# Reshaping a nanobody against a bacterial methyltransferase domain

The starting design is a nanobody that rests its CDR2 and CDR3 loops, along with part of its framework, on a mostly helical surface of a bacterial methyltransferase type 11 domain-containing protein. Every structure and binding outcome here comes from computation, and none from measurement.

Target sequence: MSLYEDKLFPVLLNWATRPVYRDRQRLLAQATGRVLELGVGTGANFPFYSPAATEIHGIEPAGGLLALAHDSAQQCVAPERFHIQEGDAQQLPYPDQHFDTVIACLVFCTIPDPNQAAQEAFRVLKPGGSLLSLEHVLSERPWIQRLQKTLNPAWKPLACGCQLTRDTARIFQRAGFQADTARQHRHPKLPAFAGELYEGRLLRP

Starting nanobody: QLQLVESGGGLVQAGGSMRLSCAASRNLDINSMGWHRQAPGKQRELVAKIIEDFEPYADSVKGRFTISRDNTKNTVYLQMNSLKVEDTAVYYCAAKLYLDVRRYWGQGTQVTVSS

The predicted pose of the binder on its target:
């Protein structure tokens, strides 16, 4: 990974995602029990976990970010709950039906094989467990969809592999998840091409 | 560069109150501010933090301590009520900016609670 991808982009992403701060806080407050967060990055989400999250396991493929994630965990309430490791969401180092909650927060747009990652998230989640999603997705509105498709070739390399054109709701559905509160909506403080979000809880039946 | 200056520490009797202040040298781009403490022979631990309007507290101080922020003065306060001897520690202000991976620390202020 380049210096841009390892050092600069995570900082810029944290700043650029400030408009979804309340959505992130609301999502992560719902996490309970043994939690897995996919793609923890610098650990920006860690402060928002409540005491109901008794264990927080994190996977991050970029080894250069792990020191920052560990630092973030150490600055949280009850830091002993955090277990952060290098890993790949496409091949999770956990047994079947291990977690009560899985968090997918602004991560599925950058995973090379999101179908595989969704299958792994389903595998490691207990029956009746929750997947909590906040993800950029392809718009259902034709003109925005065309804009996303037009911009994606330039966007992808600048956003470190983030793709504007993913239908992540469908990816989760194909992996077996059932939407509970999860809905697609347009966030008013984000540009139209990046402001389509799939937000809420999905269940493993 | 961000500089943090704590004030307000000192000696207080158990059951008393004290207010700590931390002023940041710059007014922009602060993601979070908060207070940590380190008792002799112990690891530094989070006391309270403000991230926008979210305010997590350590269990040991919940209900007794209140964190607040004055954005016009770029200052964070820690109101400490019903103080106990075990609250004795050096209290450090910490801040994180949106556009910097570094966490910034103050020099610390001693709080001593006597029985």
């Amino acid at each position: 990974m380049s210096l841009y991808e390892d050092k600069l982009f995570p900082v810029l992403l944290n700043w650029a995602t400030r408009p979804v701060y309340r959505d992130r806080q609301r999502l992560l407050a719902q996490a309970t029990g043994r939690v897995l967060e996919l793609g923890v990055g610098t650990g920006a989400n860690f402060p928002f976990y409540s005491p109901a999250a008794t264990e927080i396991h994190g996977i991050e493929p970029a080894g250069g970010l792990l020191a920052l994630a560990h630092d973030s965990a150490q600055q949280c309430v009850a830091p002993e709950r955090f277990h952060i490791q290098e890993g790949d969401a496409q091949q999770l180092p956990y047994p079947d039906q291990h977690f009560d909650t899985v968090i997918a927060c602004l991560v599925f747009c950058t995973i090379p094989d999101p179908n595989q990652a969704a299958q792994e998230a389903f595998r490691v989640l207990k029956p009746g467990g929750s997947l909590l999603s906040l993800e950029h997705v392809l718009s259902e509105r034709p003109w925005i969809q065309r804009l996303q498709k037009t911009l994606n070739p330039a966007w992808k390399p600048l956003a470190c592999g983030c793709q504007l054109t993913r239908d992540t709701a469908r990816i989760f559905q194909r992996a077996g998840f059932q939407a509970d509160t999860a809905r697609q909506h347009r966030h008013p403080k984000l540009p139209a091409f990046a402001g389509e979000l799939y937000e809420g809880r999905l269940l493993r039946p | 560069q961000l500089q943090l200056v704590e004030s307000g520490g000192g000696l207080v009797q158990a059951g008393g109150s004290m207010r700590l202040s931390c002023a940041a040298s710059r007014n922009l781009d602060i993601n979070s501010m908060g207070w940590h403490r380190q008792a002799p022979g112990k690891q530094r631990e989070l006391v309270a933090k403000i991230i926008e309007d979210f305010e997590p507290y350590a269990d040991s101080v919940k209900g007794r301590f209140t964190i607040s922020r004055d954005n016009t003065k770029n200052t964070v306060y820690l109101q400490m009520n019903s103080l106990k001897v075990e609250d004795t520690a050096v209290y450090y202000c910490a801040a994180k900016l949106y556009l910097d991976v570094r966490r910034y620390w103050g020099q610390g202020t001693q709080v001593t609670v006597s029985s």

Residues are numbered sequentially along each chain, with no antibody numbering scheme. In CDR2, Ile51 and Phe54 lie on a patch formed by target Tyr21, Gln25, Pro47 and Phe48, while the binder's Glu52 and Asp53 form salt bridges with target Arg18 and Arg22. In CDR3, Tyr98, Leu99 and Val101 cover target Val11, Trp15, Arg18 and Leu68, and the binder's Arg103 pairs with target Asp71. Framework residues His36, Leu46 and Trp105 gather around target Gln75.

Each mutant is compared with its parent, the best design so far.

## Serine in place of Val101, leucine in place of Arg103

Val101 touches target Val11 and Leu68, while Arg103 pairs with target Asp71 and leans on Gln75. What happens when the first turns polar and the second loses its charge?

Prediction: The calculation strongly disfavors this mutant, and the parent stays. No reliable binding pose emerges. Losing either a nonpolar contact or a salt bridge could be responsible.

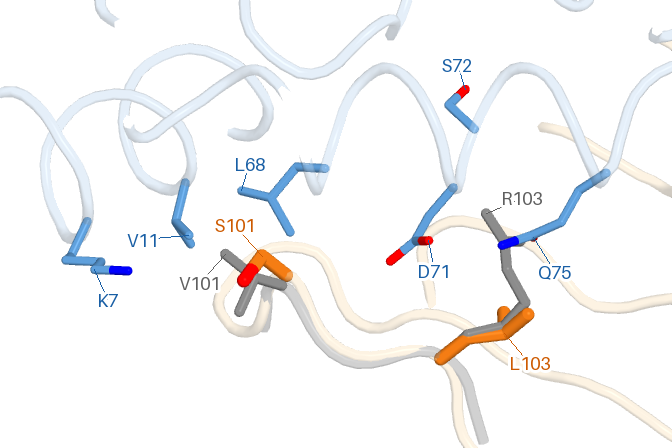
Serine in place of Val101 and leucine in place of Arg103 near target Val11, Leu68 and Asp71, with old side chains gray, new ones orange and target residues blue. In every panel, a dashed line is a polar contact in that particular model; the text follows the consensus of the predictions, so the two can differ.

## Glutamate in place of Asn31

Asn31, in CDR1, has no consistent contact with the target. Does a longer, acidic side chain make a difference?

Prediction: The substitution is predicted to boost binding, and this mutant becomes the parent. Glu31 only grazes target Asn14. Extra reach may help, though so faint a contact explains little.

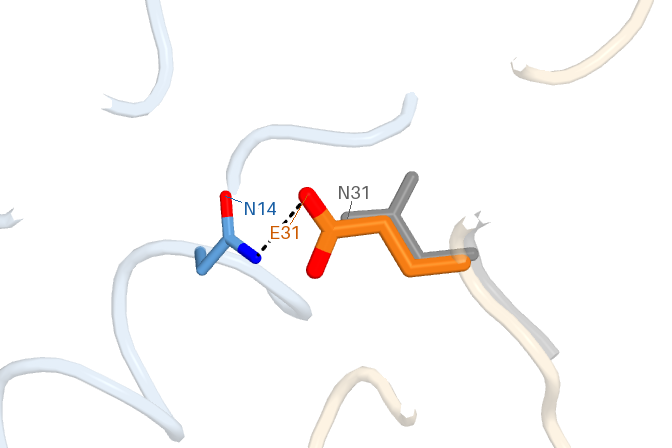
Glutamate in place of Asn31, beside target Asn14.

## Tyrosine in place of Lys49

Lys49, in CDR2, donates a hydrogen bond to the backbone of target Gln75. How does an aromatic ring fare here?

Prediction: Tyrosine is predicted to destabilize the complex severely and is dropped. The nanobody can no longer be placed with confidence. Perhaps the rigid ring fits poorly where lysine can bend.

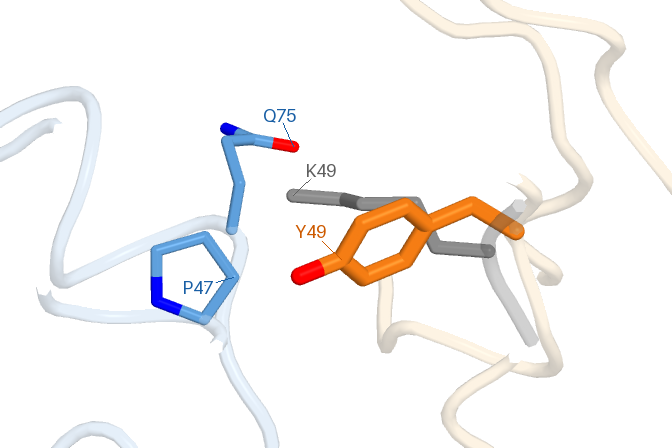
Tyrosine in place of Lys49, with target Pro47 and Gln75.

## Leucine in place of both Lys49 and Val101

Lys49 bonds to the backbone of target Gln75, and Val101 meets target Val11 and Leu68. What comes of giving up a hydrogen bond while adding nonpolar surface?

Prediction: The pair is favored by the calculation, and both leucines carry forward. Leu49 rests on target Pro47, and Leu101 adds target Pro10 to valine's contacts. The binder's Tyr98 gains a backbone hydrogen bond to target Asn14, while Glu52 loses its salt bridge. Fuller hydrophobic packing is a likely cause, though neither leucine can be credited alone.

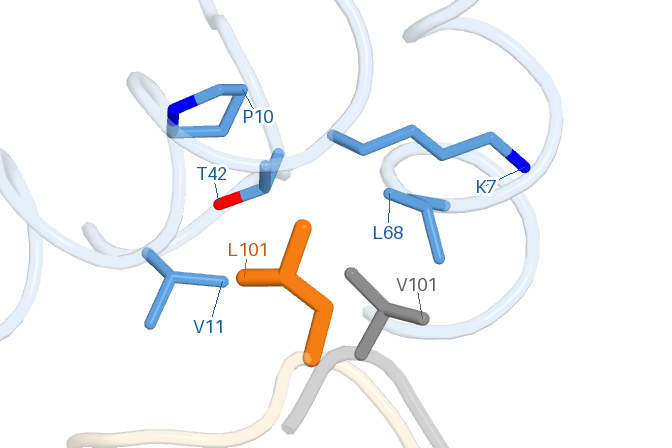
Leucine in place of Val101, among target Pro10, Val11 and Leu68.

## Isoleucine in place of Phe54, phenylalanine in place of Leu99

Phe54 lies against target Gln25 and Phe48 and makes a backbone hydrogen bond to target Tyr21. Leu99 touches target Val11 and Trp15. What if CDR2 gives up a ring and CDR3 acquires one?

Prediction: Together they are predicted to diminish binding sharply, so the parent stands. Ile54 contacts target Tyr21, Arg22 and Gln25 but lacks the hydrogen bond and misses Phe48. The binder's Phe99 keeps leucine's partners. Contacts with target Cys76, Pro47 and Pro10 slip elsewhere, suggesting a poorer overall fit despite added polar bonds from the binder's Glu31 and Glu52.

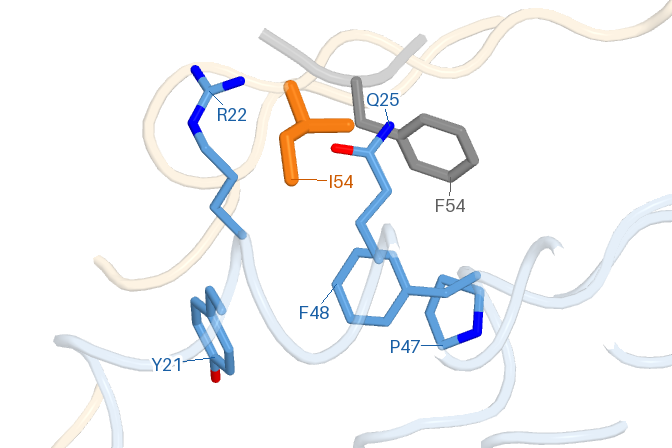
Isoleucine in place of Phe54, near target Tyr21, Arg22, Gln25 and Phe48.

## Asparagine in place of Glu31, lysine in place of Leu49

In the current parent, Glu31 hydrogen-bonds to target Asn14 and Leu49 touches target Pro47. What does restoring both original residues do?

Prediction: The calculation disfavors the reversal, and it is set aside. Lys49 regains the backbone of target Gln75 and the binder's Glu52 recovers its salt bridge, but Asn31 merely brushes target Asn14. The restored bonds apparently do not repay what is lost.

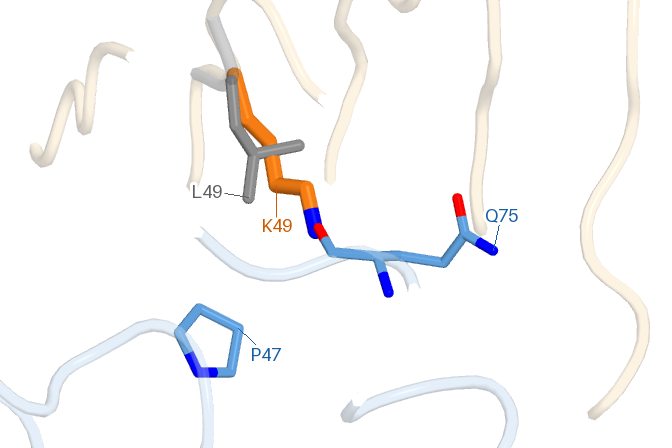
Lysine in place of Leu49, with target Pro47 and Gln75.

## Isoleucine in place of Phe54, valine in place of Pro56, phenylalanine in place of Leu99

Phe54 meets target Tyr21, Gln25 and Phe48, and Leu99 meets target Val11 and Trp15. Pro56, in CDR2, hardly reaches target Pro47. How does the earlier pair behave with valine added?

Prediction: The trio is predicted to stabilize the complex and becomes the parent. Val56 and Ile54 both reach target Phe48, while Phe99 stays on target Val11 and Trp15. The binder's Glu31 moves its hydrogen bond to target Tyr21. Only Val56 separates this mutant from the disfavored pair, so it makes the difference in this setting, possibly by freeing the backbone from proline's constraint.

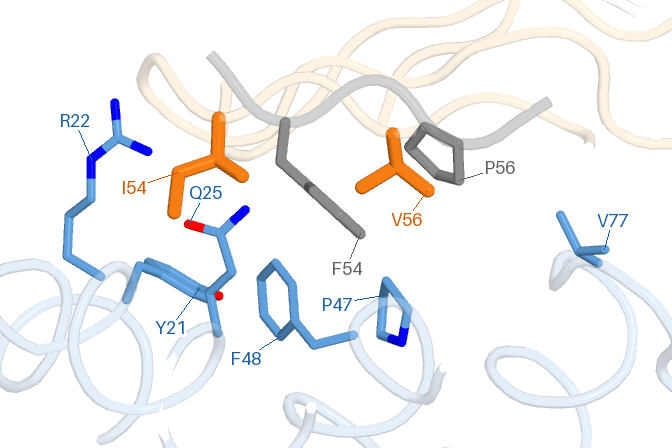
Isoleucine in place of Phe54 and valine in place of Pro56, near target Tyr21, Pro47 and Phe48.

## Methionine in place of Ile51, glutamine in place of Ile54

Ile51 covers target Tyr21, Pro47 and Phe48, and Ile54 covers target Tyr21, Arg22, Gln25 and Phe48. Do more flexible side chains suit this patch?

Prediction: This mutant is heavily disfavored by the calculation and goes no further. It has no dependable pose. The aromatic patch may prefer compact, nonpolar partners.

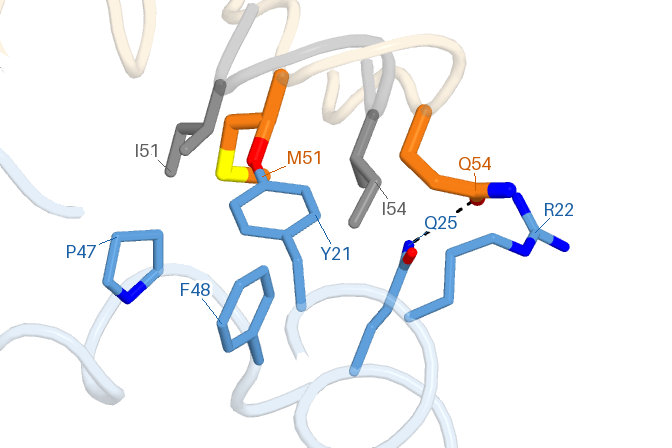
Methionine in place of Ile51 and glutamine in place of Ile54, near target Tyr21, Gln25 and Phe48.

## Glutamate in place of Asp53, phenylalanine in place of both Ile54 and Leu101

Asp53 pairs with target Arg22, Ile54 spans the patch around target Tyr21, and Leu101 touches target Val11 and Leu68. What if all three grow?

Prediction: The substitutions are predicted to diminish binding greatly, leaving the parent unchanged. Glu53 keeps the salt bridge, Phe54 loses target Tyr21, and Phe101 adds target Pro10, Asn14 and Thr42. A wider footprint need not mean a better fit, and the contacts identify no single culprit.

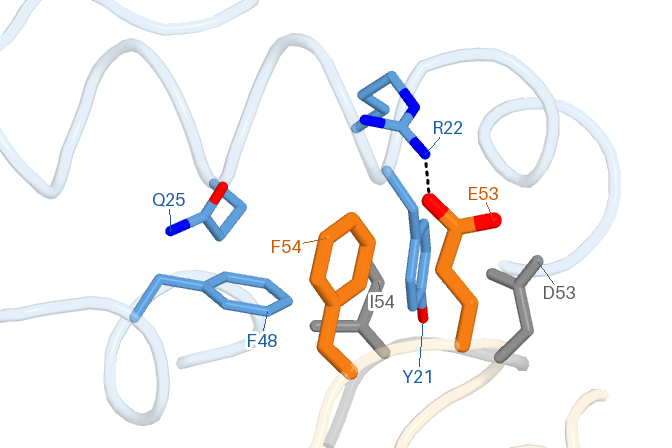
Glutamate in place of Asp53 and phenylalanine in place of Ile54, near target Tyr21, Arg22 and Phe48.

## Methionine in place of Glu31, histidine in place of Ile51

Glu31 hydrogen-bonds to target Tyr21, and Ile51 sits against target Tyr21, Pro47 and Phe48. What follows when one becomes less polar and the other more so?

Prediction: The pair is predicted to destabilize the complex markedly and is discarded. Met31 touches target Tyr21 without the hydrogen bond, and His51 loses target Pro47. Either loss may contribute.

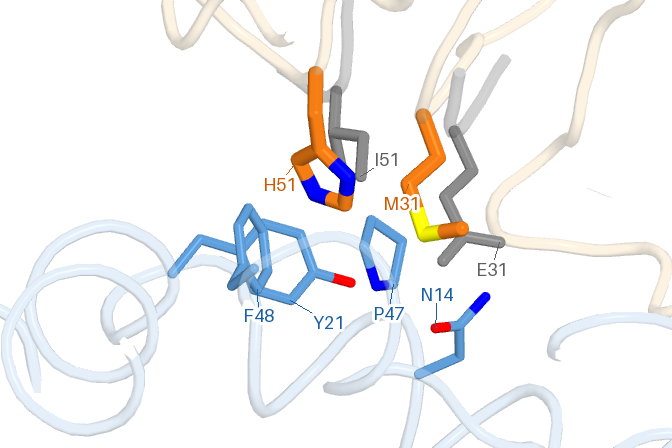
Methionine in place of Glu31 and histidine in place of Ile51, near target Tyr21, Pro47 and Phe48.

## Isoleucine in place of Leu101, lysine in place of Arg103

Leu101 contacts target Val11 and Leu68, and Arg103 forms the salt bridge to target Asp71. Does the interface notice two conservative substitutions?

Prediction: They are disfavored by the calculation, and neither is kept. Ile101 misses target Val11, while Lys103 trades the salt bridge for a hydrogen bond to target Gln75. Shape and reach seem to matter even when charge and hydrophobicity are preserved.

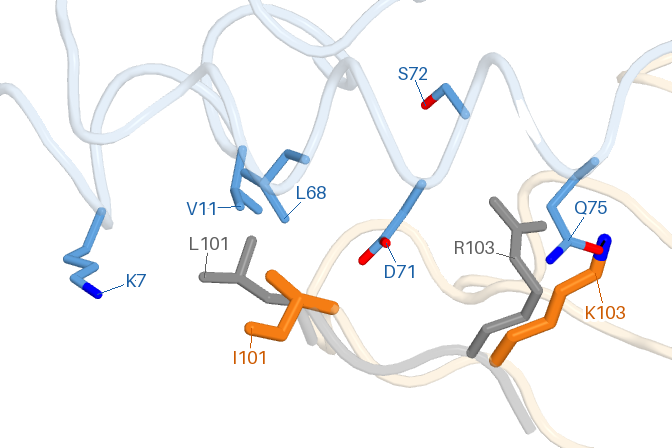
Isoleucine in place of Leu101 and lysine in place of Arg103, near target Val11, Leu68, Asp71 and Gln75.

## Phenylalanine in place of Leu49

Leu49 rests on target Pro47. Aromatic rings often stack against proline, but they need room. Which consideration prevails?

Prediction: Phenylalanine is predicted to diminish binding, so leucine remains. The ring touches target Pro47, but the binder's Ile51 no longer does, which hints at crowding.

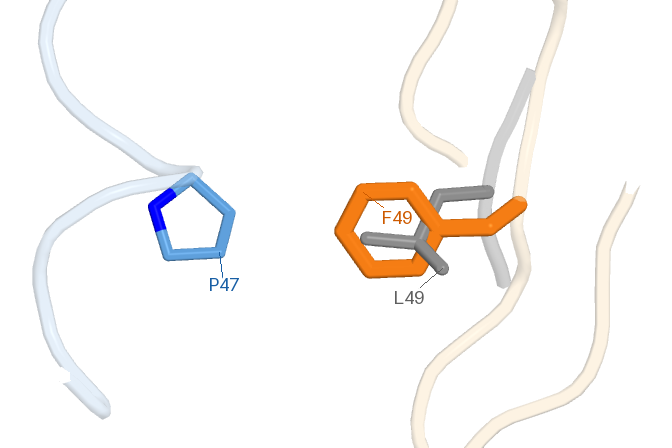
Phenylalanine in place of Leu49, beside target Pro47.

## Aspartate in place of Glu31

Glu31 hydrogen-bonds to target Tyr21. What does the same charge do on a shorter side chain?

Prediction: The calculation disfavors aspartate, and glutamate stays. The hydrogen bond survives, but the binder's Glu52 and Tyr98 lose their packing against target Arg18 and Asn14, respectively. Keeping the bond with less reach may shift the neighboring loops.

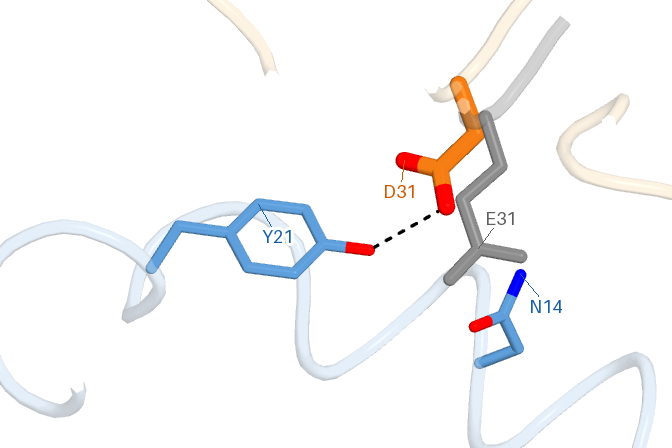
Aspartate in place of Glu31, with target Asn14 and Tyr21.

## Tryptophan in place of Ile54

Ile54 touches target Tyr21, Arg22, Gln25 and Phe48. How does the largest side chain sit there?

Prediction: Tryptophan is predicted to destabilize the complex and is not retained. It keeps only target Gln25 and Phe48. The binder's Asp29 gains a salt bridge to target Arg18, but Glu31 loses its hydrogen bond. The bulky ring probably reseats the interface at a net cost.

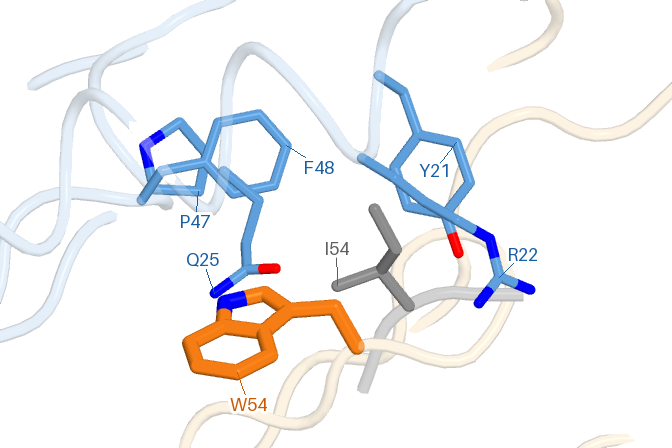
Tryptophan in place of Ile54, near target Tyr21, Arg22, Gln25 and Phe48.

## Tyrosine in place of Leu49, asparagine in place of Asp53, valine in place of Leu101

Leu49 meets target Pro47, Asp53 pairs with target Arg22, and Leu101 touches target Val11 and Leu68. What is the sum of adding a ring, removing a charge and shortening a side chain?

Prediction: The combination is strongly disfavored by the calculation, and the parent holds. Tyr49 touches target Pro47 while the binder's Ile51 loses it. Asn53 has only a backbone hydrogen bond to target Arg22, and Val101 falls short of target Val11. All three could share the cost.

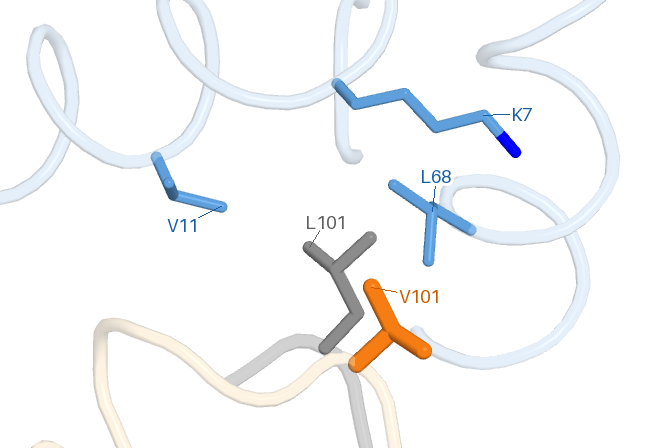
Valine in place of Leu101, near target Lys7, Val11 and Leu68.

## Leucine in place of Ile51

Ile51 lies against target Tyr21, Pro47 and Phe48. Does moving one methyl branch matter?

Prediction: Leucine is predicted to diminish binding, so isoleucine is kept. Leu51 holds target Tyr21 and Phe48 but loses Pro47, suggesting that isoleucine's shape fits more closely.

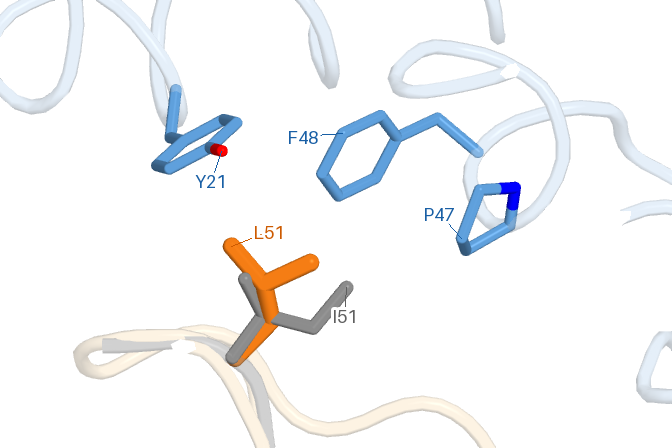
Leucine in place of Ile51, among target Tyr21, Pro47 and Phe48.

## What this target wants from a binder

The best design carries Glu31, Leu49, Ile54, Val56, Phe99 and Leu101. The calculation strongly favors it over the start, although confidence in its predicted interface is moderate.

Final nanobody: QLQLVESGGGLVQAGGSMRLSCAASRNLDIESMGWHRQAPGKQRELVALIIEDIEVYADSVKGRFTISRDNTKNTVYLQMNSLKVEDTAVYYCAAKLYFDLRRYWGQGTQVTVSS

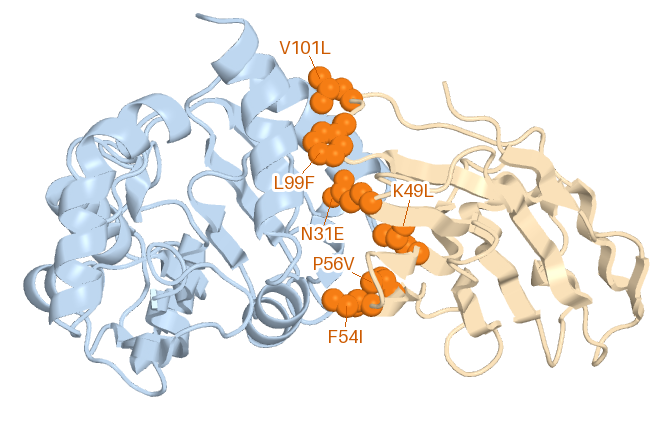
The final complex, with the target pale blue, the binder pale orange and side chains that differ from the start as orange spheres.

The predictions favor compact, branched hydrophobic residues in CDR2: Leu49, Ile51, Ile54 and Val56 over target Tyr21, Pro47 and Phe48. In CDR3, they favor Tyr98, Phe99 and Leu101 across target Val11, Trp15 and Leu68. The binder's Ile54 and Phe99 are favored only in combination with Val56, and Tyr98 is never varied.

Around that packing, the favored polar residues are Glu31 reaching target Tyr21, Asp53 paired with target Arg22, and Arg103 paired with target Asp71. Evidence for the two salt bridges comes only from combined substitutions.

The predictions argue against aromatic rings at binder position 49, tryptophan at 54, a shorter acid at 31, and even a close substitute for Ile51.